Student: The target is the protein TusB: MTAIQTLHILNKSPDHPRATRCLEMVAEEDCLLLIGGGVLLLATDNLPGISRVFALTQDLDARGLANLAGNVSAVDYAEMVSLSVQAQRVISW

The starting nanobody is: QVQLQESGGGLVQPGGSLRLSCAASGFTDDDSIMGWVRQAPGEGREWVSAIRLSDGGTYYADSVKGRFTIARDNVKNTLYLLMDSLKSDDTAVYYCARLPLDVDPDSPGEIYWGQGTQVTVSS

This is the structural model for those sequences.
Amino acid sequence: MTAIQTLHILNKSPDHPRATRCLEMVAEEDCLLLIGGGVLLLATDNLPGISRVFALTQDLDARGLANLAGNVSAVDYAEMVSLSVQAQRVISW
Amino acid sequence: QVQLQESGGGLVQPGGSLRLSCAASGFTDDDSIMGWVRQAPGEGREWVSAIRLSDGGTYYADSVKGRFTIARDNVKNTLYLLMDSLKSDDTAVYYCARLPLDVDPDSPGEIYWGQGTQVTVSS
Repeated sequence: MTAIQTLHILNKSPDHPRATRCLEMVAEEDCLLLIGGGVLLLATDNLPGISRVFALTQDLDARGLANLAGNVSAVDYAEMVSLSVQAQRVISW
Repeated sequence: QVQLQESGGGLVQPGGSLRLSCAASGFTDDDSIMGWVRQAPGEGREWVSAIRLSDGGTYYADSVKGRFTIARDNVKNTLYLLMDSLKSDDTAVYYCARLPLDVDPDSPGEIYWGQGTQVTVSS
């Protein structure tokens, strides 16, 4: 299990300025967790430089986003909590 | 303004029970994860249980499944951890924690922590 420096949690849609700001801040040792409207980023090409992306299953299902790119993992609630515990730092955008 | 205040810790014999309480005040968000994190001397912190306030989804660490129950009273804005069948390994400071998930655009969300309450399980 690779260490997580910062877990970035994003609930903003792709057109929101904080989504852009969040994506600029994700470093090599960080992870991105998409929840709520943030999962809509998976329907765009905005994520090619981020190696570890997670998305909450409930939010994917609500939006019909079943086909995930290879760098994207669906997580349930318990896995979301586990990621938050493992990270040195957590930021919600 | 925001506050998390724990209570209910204490000394108990193995096999005993305790109920921890966390009173939350000053929070305006409705989509947060609240839960209990424990830290024994010389060890890292461990989330033992959590609940998502918006939908009631719960998490339990394997070490406490079947023994601990998390519960929320929305009227009192209070989170509980009901701890049964306590073991010496459960000895730790227990912190209430809140991770906002839907934050104001001008303010990043970070985890809020209570002051902690000591739980000691000793024969």

How does it sit?

Tutor: All structures and binding effects here are model predictions, so experiments might show otherwise. Numbering is sequential along each chain, without an antibody scheme.

The binder's I33, W47, R52 and Y59 cover the target helix spanning Y77 to V85. Its CDR3 loop lies along the target strand around V90 and S92, and rests L101 against target I9, I35 and M80. This design is the current lead.

Student: Binder I33 touches target Y77, M80 and V81, while L101 adds a backbone hydrogen bond with target N11 to its packing. How does I33L+L101T affect the bound state?

Tutor: It is predicted to be destabilised, with no reliable pose. Small, polar threonine may suit the hydrophobic patch poorly, though either swap could be responsible.

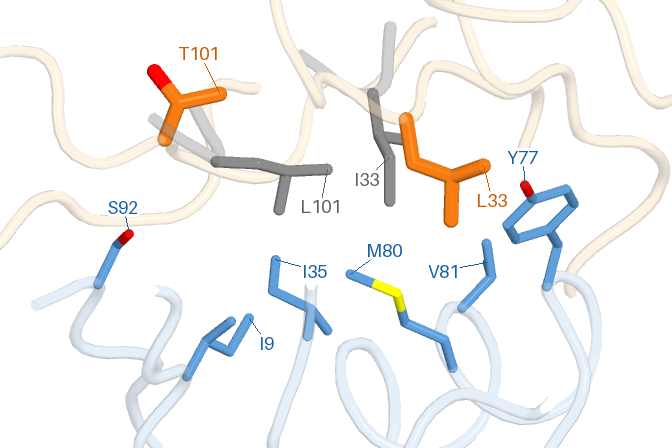
I33L+L101T near target I9, I35, Y77 and M80, with old side chains gray, new ones orange and target residues blue. Here and below, any dashes link polar atoms that lie close in one sampled model; some don't hold up in repeat predictions, and the text doesn't count them.

Student: Binder T58 grazes target Y77, and G109 pairs backbones with target S92. Does T58E+G109E attach better?

Tutor: No, it is expected to attach less well. Its placement is uncertain, leaving the role of either added charge unclear.

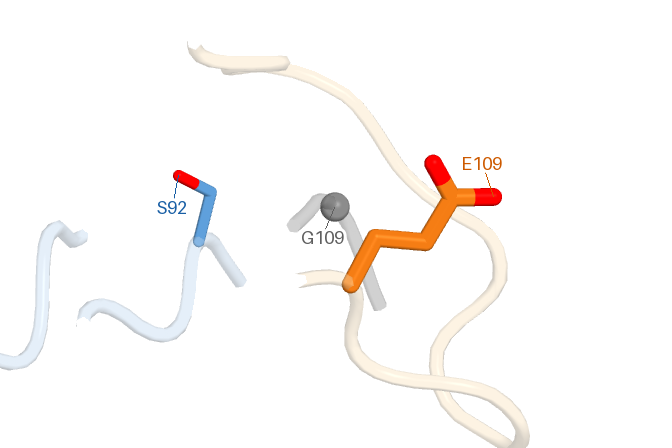
G109E beside target S92.

Student: Binder R52 packs and hydrogen-bonds with target Y77, and P100 has a backbone bond with target S92. Is R52F+P100S an upgrade?

Tutor: No, it's a large predicted downgrade, without a dependable pose. Losing arginine's polar tip or proline's rigidity might matter.

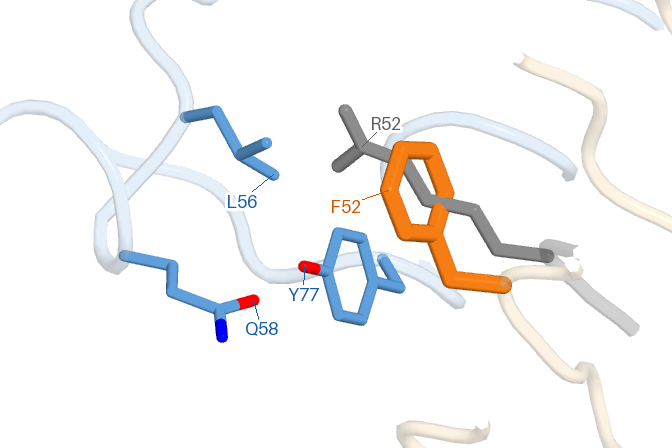
R52F near target L56, Q58 and Y77.

Student: Binder D55 has no steady contact, while G109 bonds to target S92. Suppose I claim D55S+G109L binds better.

Tutor: I disagree; it is modelled to bind worse. No clear pose emerges to explain why.

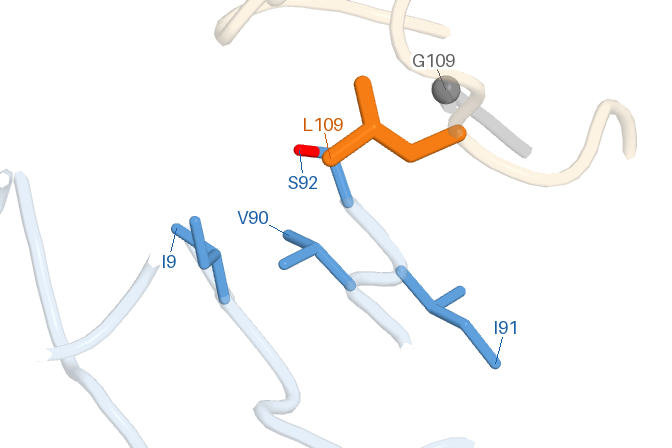
G109L laid onto the earlier pose, near target V90, I91 and S92.

Student: Binder D106 brushes target R18. Would changing it along with that same glycine, D106G+G109A, hurt binding?

Tutor: No real effect is predicted, and the current lead stays. G106 still brushes target R18, and A109 keeps the bond to target S92, which needs only backbone atoms.

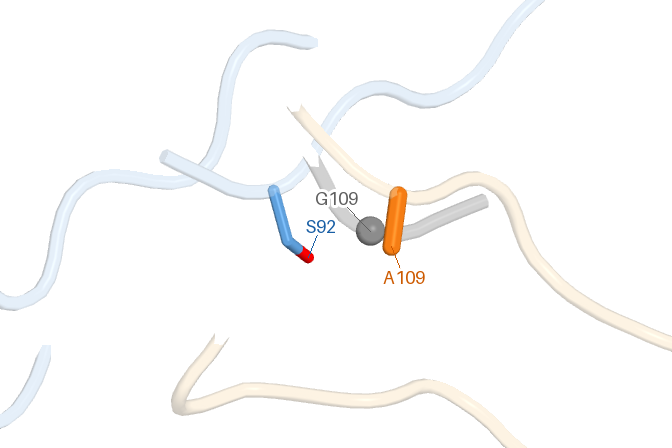
G109A beside target S92.

Student: Binder S32 lacks a steady partner, whereas G109 has target S92. Is S32E+G109S a stronger or weaker candidate?

Tutor: Weaker, the predictions suggest. The design has no settled position, so contacts offer no explanation.

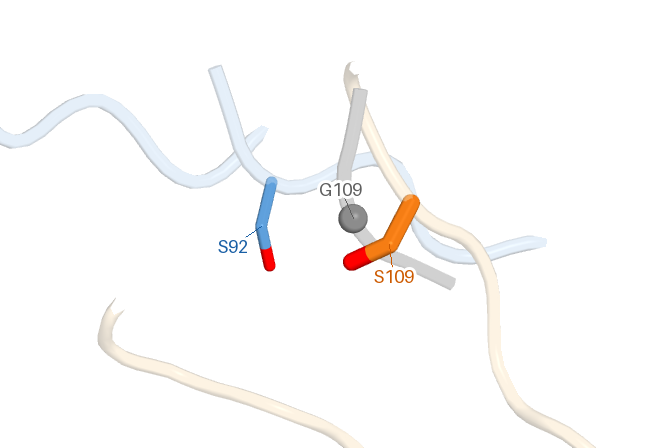
G109S beside target S92.

Student: Binder I33 and R52 both lean on target Y77. What does I33R+R52V do to the bound state?

Tutor: It is computed to be greatly destabilised, with no trustworthy pose. Arginine may bring charge against a hydrophobic helix face, while valine may lack the reach of R52.

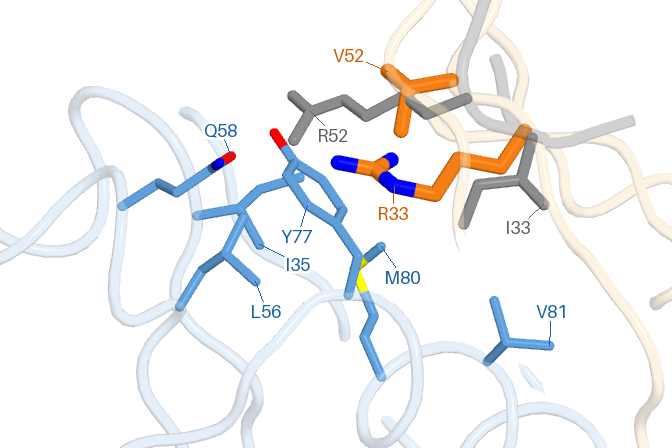
I33R+R52V near target Y77, M80 and V81.

Student: Binder P105 has a backbone bond with target R18, and I111 touches target V90. Does P105G+I111F attach better?

Tutor: Yes, it is predicted to, and it becomes the current lead. G105 keeps the bond, and F111 reaches target V85 as well as V90. Binder V37 and R45 also engage V85, though L101 leaves target I9. The larger hydrophobic side chain plausibly helps, but the swaps aren't separated.

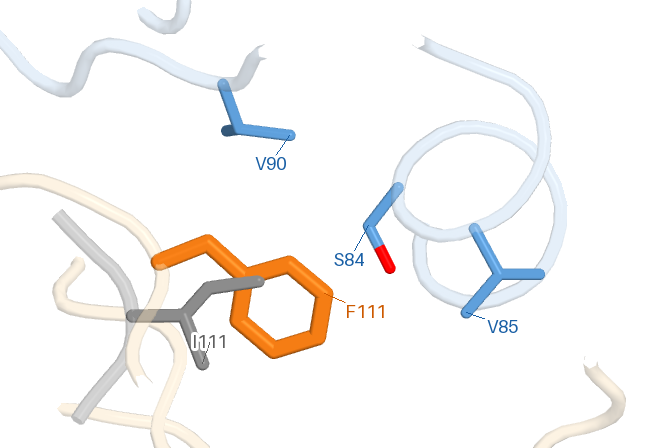
I111F near target S84, V85 and V90.

Student: Here binder P100 packs and bonds with target S92, and E110 forms a salt bridge with target R89. Is P100E+E110D an upgrade?

Tutor: No, it's a steep computed downgrade, with no reliable placement. Proline may be shaping the loop, since both designs replacing it fare badly, though each carries another swap.

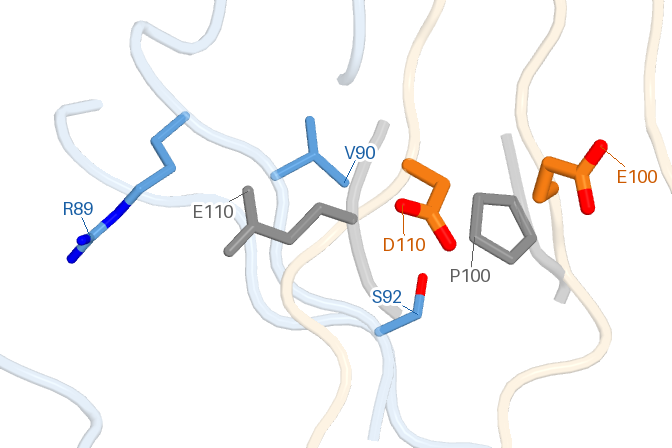
P100E+E110D near target R89, V90 and S92.

Student: Binder I33 now only skims target M80 and V81, while F111 covers target V85 and V90. Would you agree that I33M+F111M binds better?

Tutor: Agreed, it is modelled to bind better and becomes the current lead. M33 lies against target Y77 and M80, and M111 against target S84 and V90. Binder W47 trades hydrogen bonds for packing on target A78 and S82. Flexible methionine may follow the surface more closely at either position.

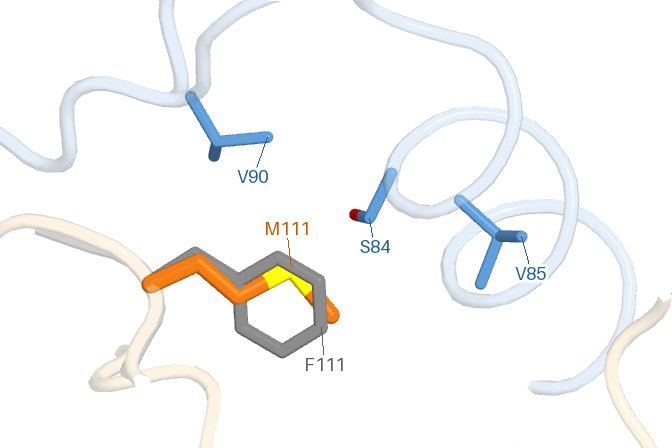
F111M near target S84, V85 and V90.

Student: With binder G109 bonded to target S92 and M111 against target S84 and V90, would G109A+M111I hurt?

Tutor: Yes, it's predicted to hurt. A109 keeps its bond, while I111 gains a backbone bond with target V90 but loses S84. Alanine seemed tolerated earlier, so isoleucine's shorter reach is the likelier cause.

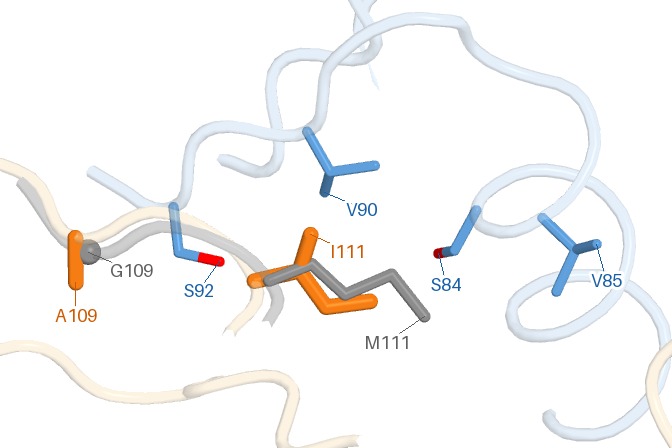
G109A+M111I near target S84, V90 and S92.

Student: Binder L101 touches target I35 and M80 and bonds with N11; G109 pairs with target S92. Is L101W+G109L stronger or weaker?

Tutor: Much weaker, by prediction. L109 keeps its pairing. W101 adds target Y77 but loses the N11 bond, and binder M33 loses its helix contacts. The bulky ring may be crowding M33 out.

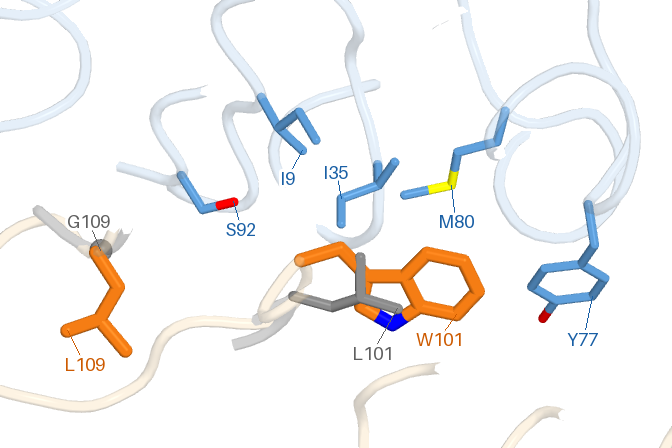
L101W+G109L near target I35, Y77, M80 and S92.

Student: Binder L99 rests on target I9, and E110 bridges to target R89. How does L99Y+E110I affect the bound state?

Tutor: It is modelled as strongly destabilised. Y99 gains target S84 and V90, but I110 cannot form the salt bridge, and binder L101 loses target M80. The missing charge and disturbed packing may outweigh the gains.

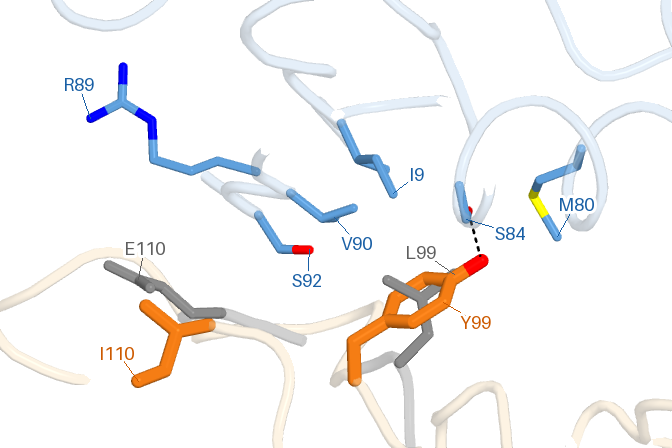
L99Y+E110I near target I9, S84, R89 and V90.

Student: Again binder L101 contacts target N11, I35 and M80, and G109 target S92. Does L101I+G109F attach better?

Tutor: No, far less well in the predictions. F109 retains its bond; I101 retains the packing but loses the bond with target N11. Branching near the backbone at 101, or the ring at 109, might shift the loop.

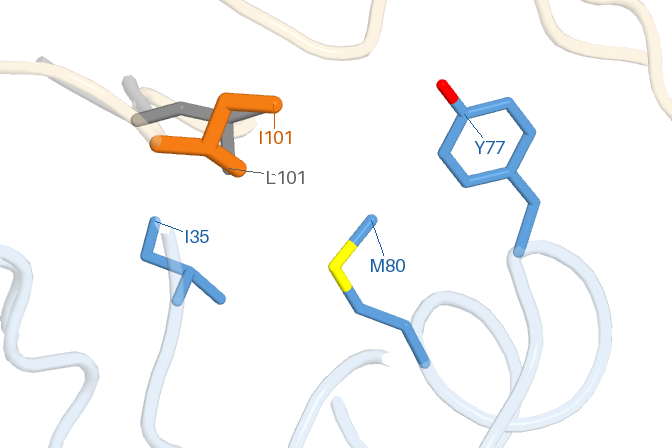
L101I near target I35, Y77 and M80.

Student: L101G+D104L replaces that same leucine and binder D104, which grazes target R18. Is it an upgrade?

Tutor: No, a major downgrade is predicted, without a clear pose. Glycine leaves no side chain to cover target I35 and M80, which probably contributes.

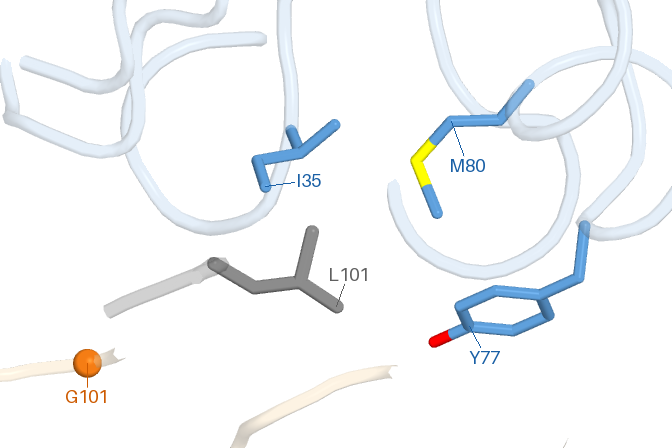
L101G laid onto the earlier pose, near target I35, Y77 and M80.

Student: Binder G109 and E110 hold target S92 and R89 respectively. My claim is that G109V+E110D binds better.

Tutor: I agree, as a prediction, and it becomes the current lead. Both interactions survive. Binder D102 gains a bond with target N11, V103 packs against target W93, and M111 pairs backbones with target V90. Valine's preference for extended backbones, or the shorter acid, may align the loop with the target strand.

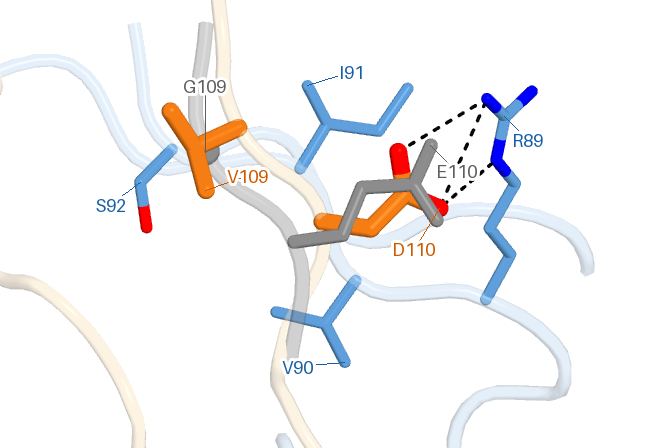
G109V+E110D near target R89, V90, I91 and S92.

Student: Binder G105 and V109 have backbone bonds with target R18 and S92 respectively. Would G105Q+V109F hurt?

Tutor: Yes, it's expected to hurt badly. Both bonds disappear, leaving Q105 skimming target R18 and F109 skimming target V90. The loop seems to shift, although F109 kept its bond earlier, so the ring alone may not explain it.

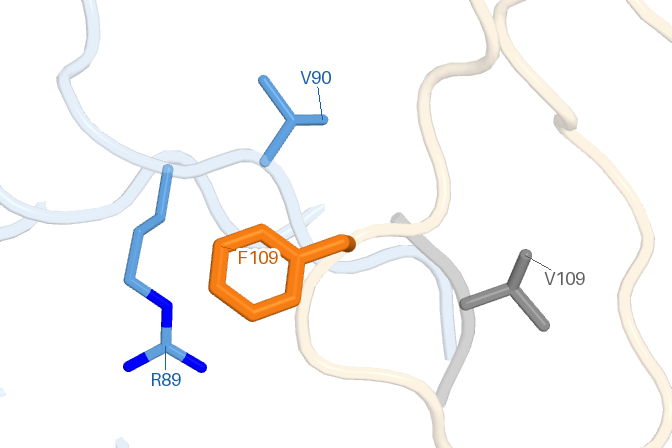
V109F near target R89 and V90, with the old binder laid onto the new pose.

Student: Binder Y59 touches target Y77, and L101 still contacts target N11, I35 and M80. Is Y59L+L101I stronger or weaker?

Tutor: Weaker, as modelled. L59 adds target A78 and I101 keeps leucine's contacts, but binder M33 loses target M80. That loss may matter, though the contacts explain little here.

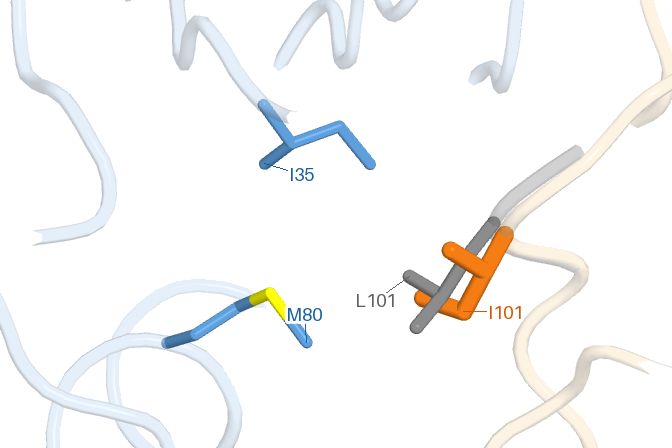
L101I near target I35 and M80.

Student: Binder P108 lies on target I91 and W93, and M111 on target S84 and V90. What does P108W+M111F do to the bound state?

Tutor: It is predicted to be severely destabilised, with no dependable pose. Phenylalanine fitted at 111 earlier, so replacing compact proline with tryptophan seems the likelier problem.

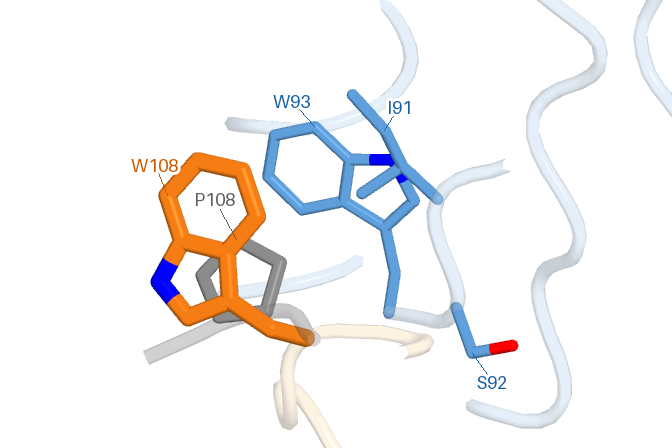
P108W laid onto the earlier pose, near target I91, S92 and W93.

Student: Which design is best overall?

Tutor: The one carrying I33M+P105G+G109V+E110D+I111M, which has a confidently modelled interface and is predicted to bind far better than the start: QVQLQESGGGLVQPGGSLRLSCAASGFTDDDSMMGWVRQAPGEGREWVSAIRLSDGGTYYADSVKGRFTIARDNVKNTLYLLMDSLKSDDTAVYYCARLPLDVDGDSPVDMYWGQGTQVTVSS

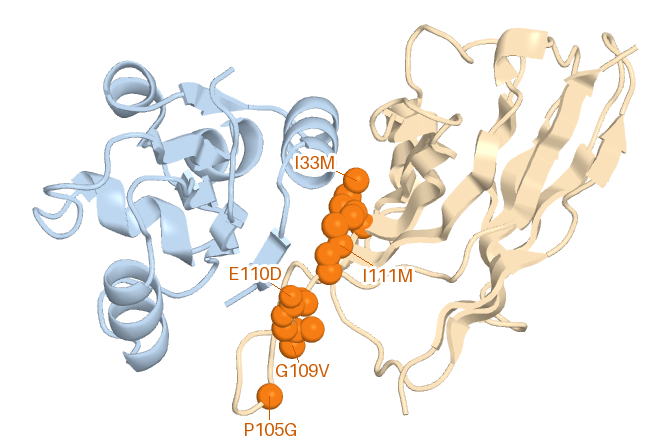
The final complex, with the target pale blue, the binder pale orange and side chains differing from the start as orange spheres.

Student: What does this target want from a binder?

Tutor: The predictions favor fitted hydrophobic packing beside a hydrogen-bonded CDR3, although paired swaps leave individual contributions uncertain. On the target helix, they favor flexible methionine at binder 33, supported by W47, R52 and Y59. Binder 101 does best as leucine against target I35 and M80, since every design replacing it falls behind.

Along the target strand, they favor proline at binder 100 and 108, an acid at 110 facing target R89, and methionine at 111 spanning target S84 and V90. Glycine at binder 105 and valine at 109 preserve backbone bonds with target R18 and S92. They discourage charge at binder 33, removing the acid at 110, and bulky rings at 101, 108 or 109.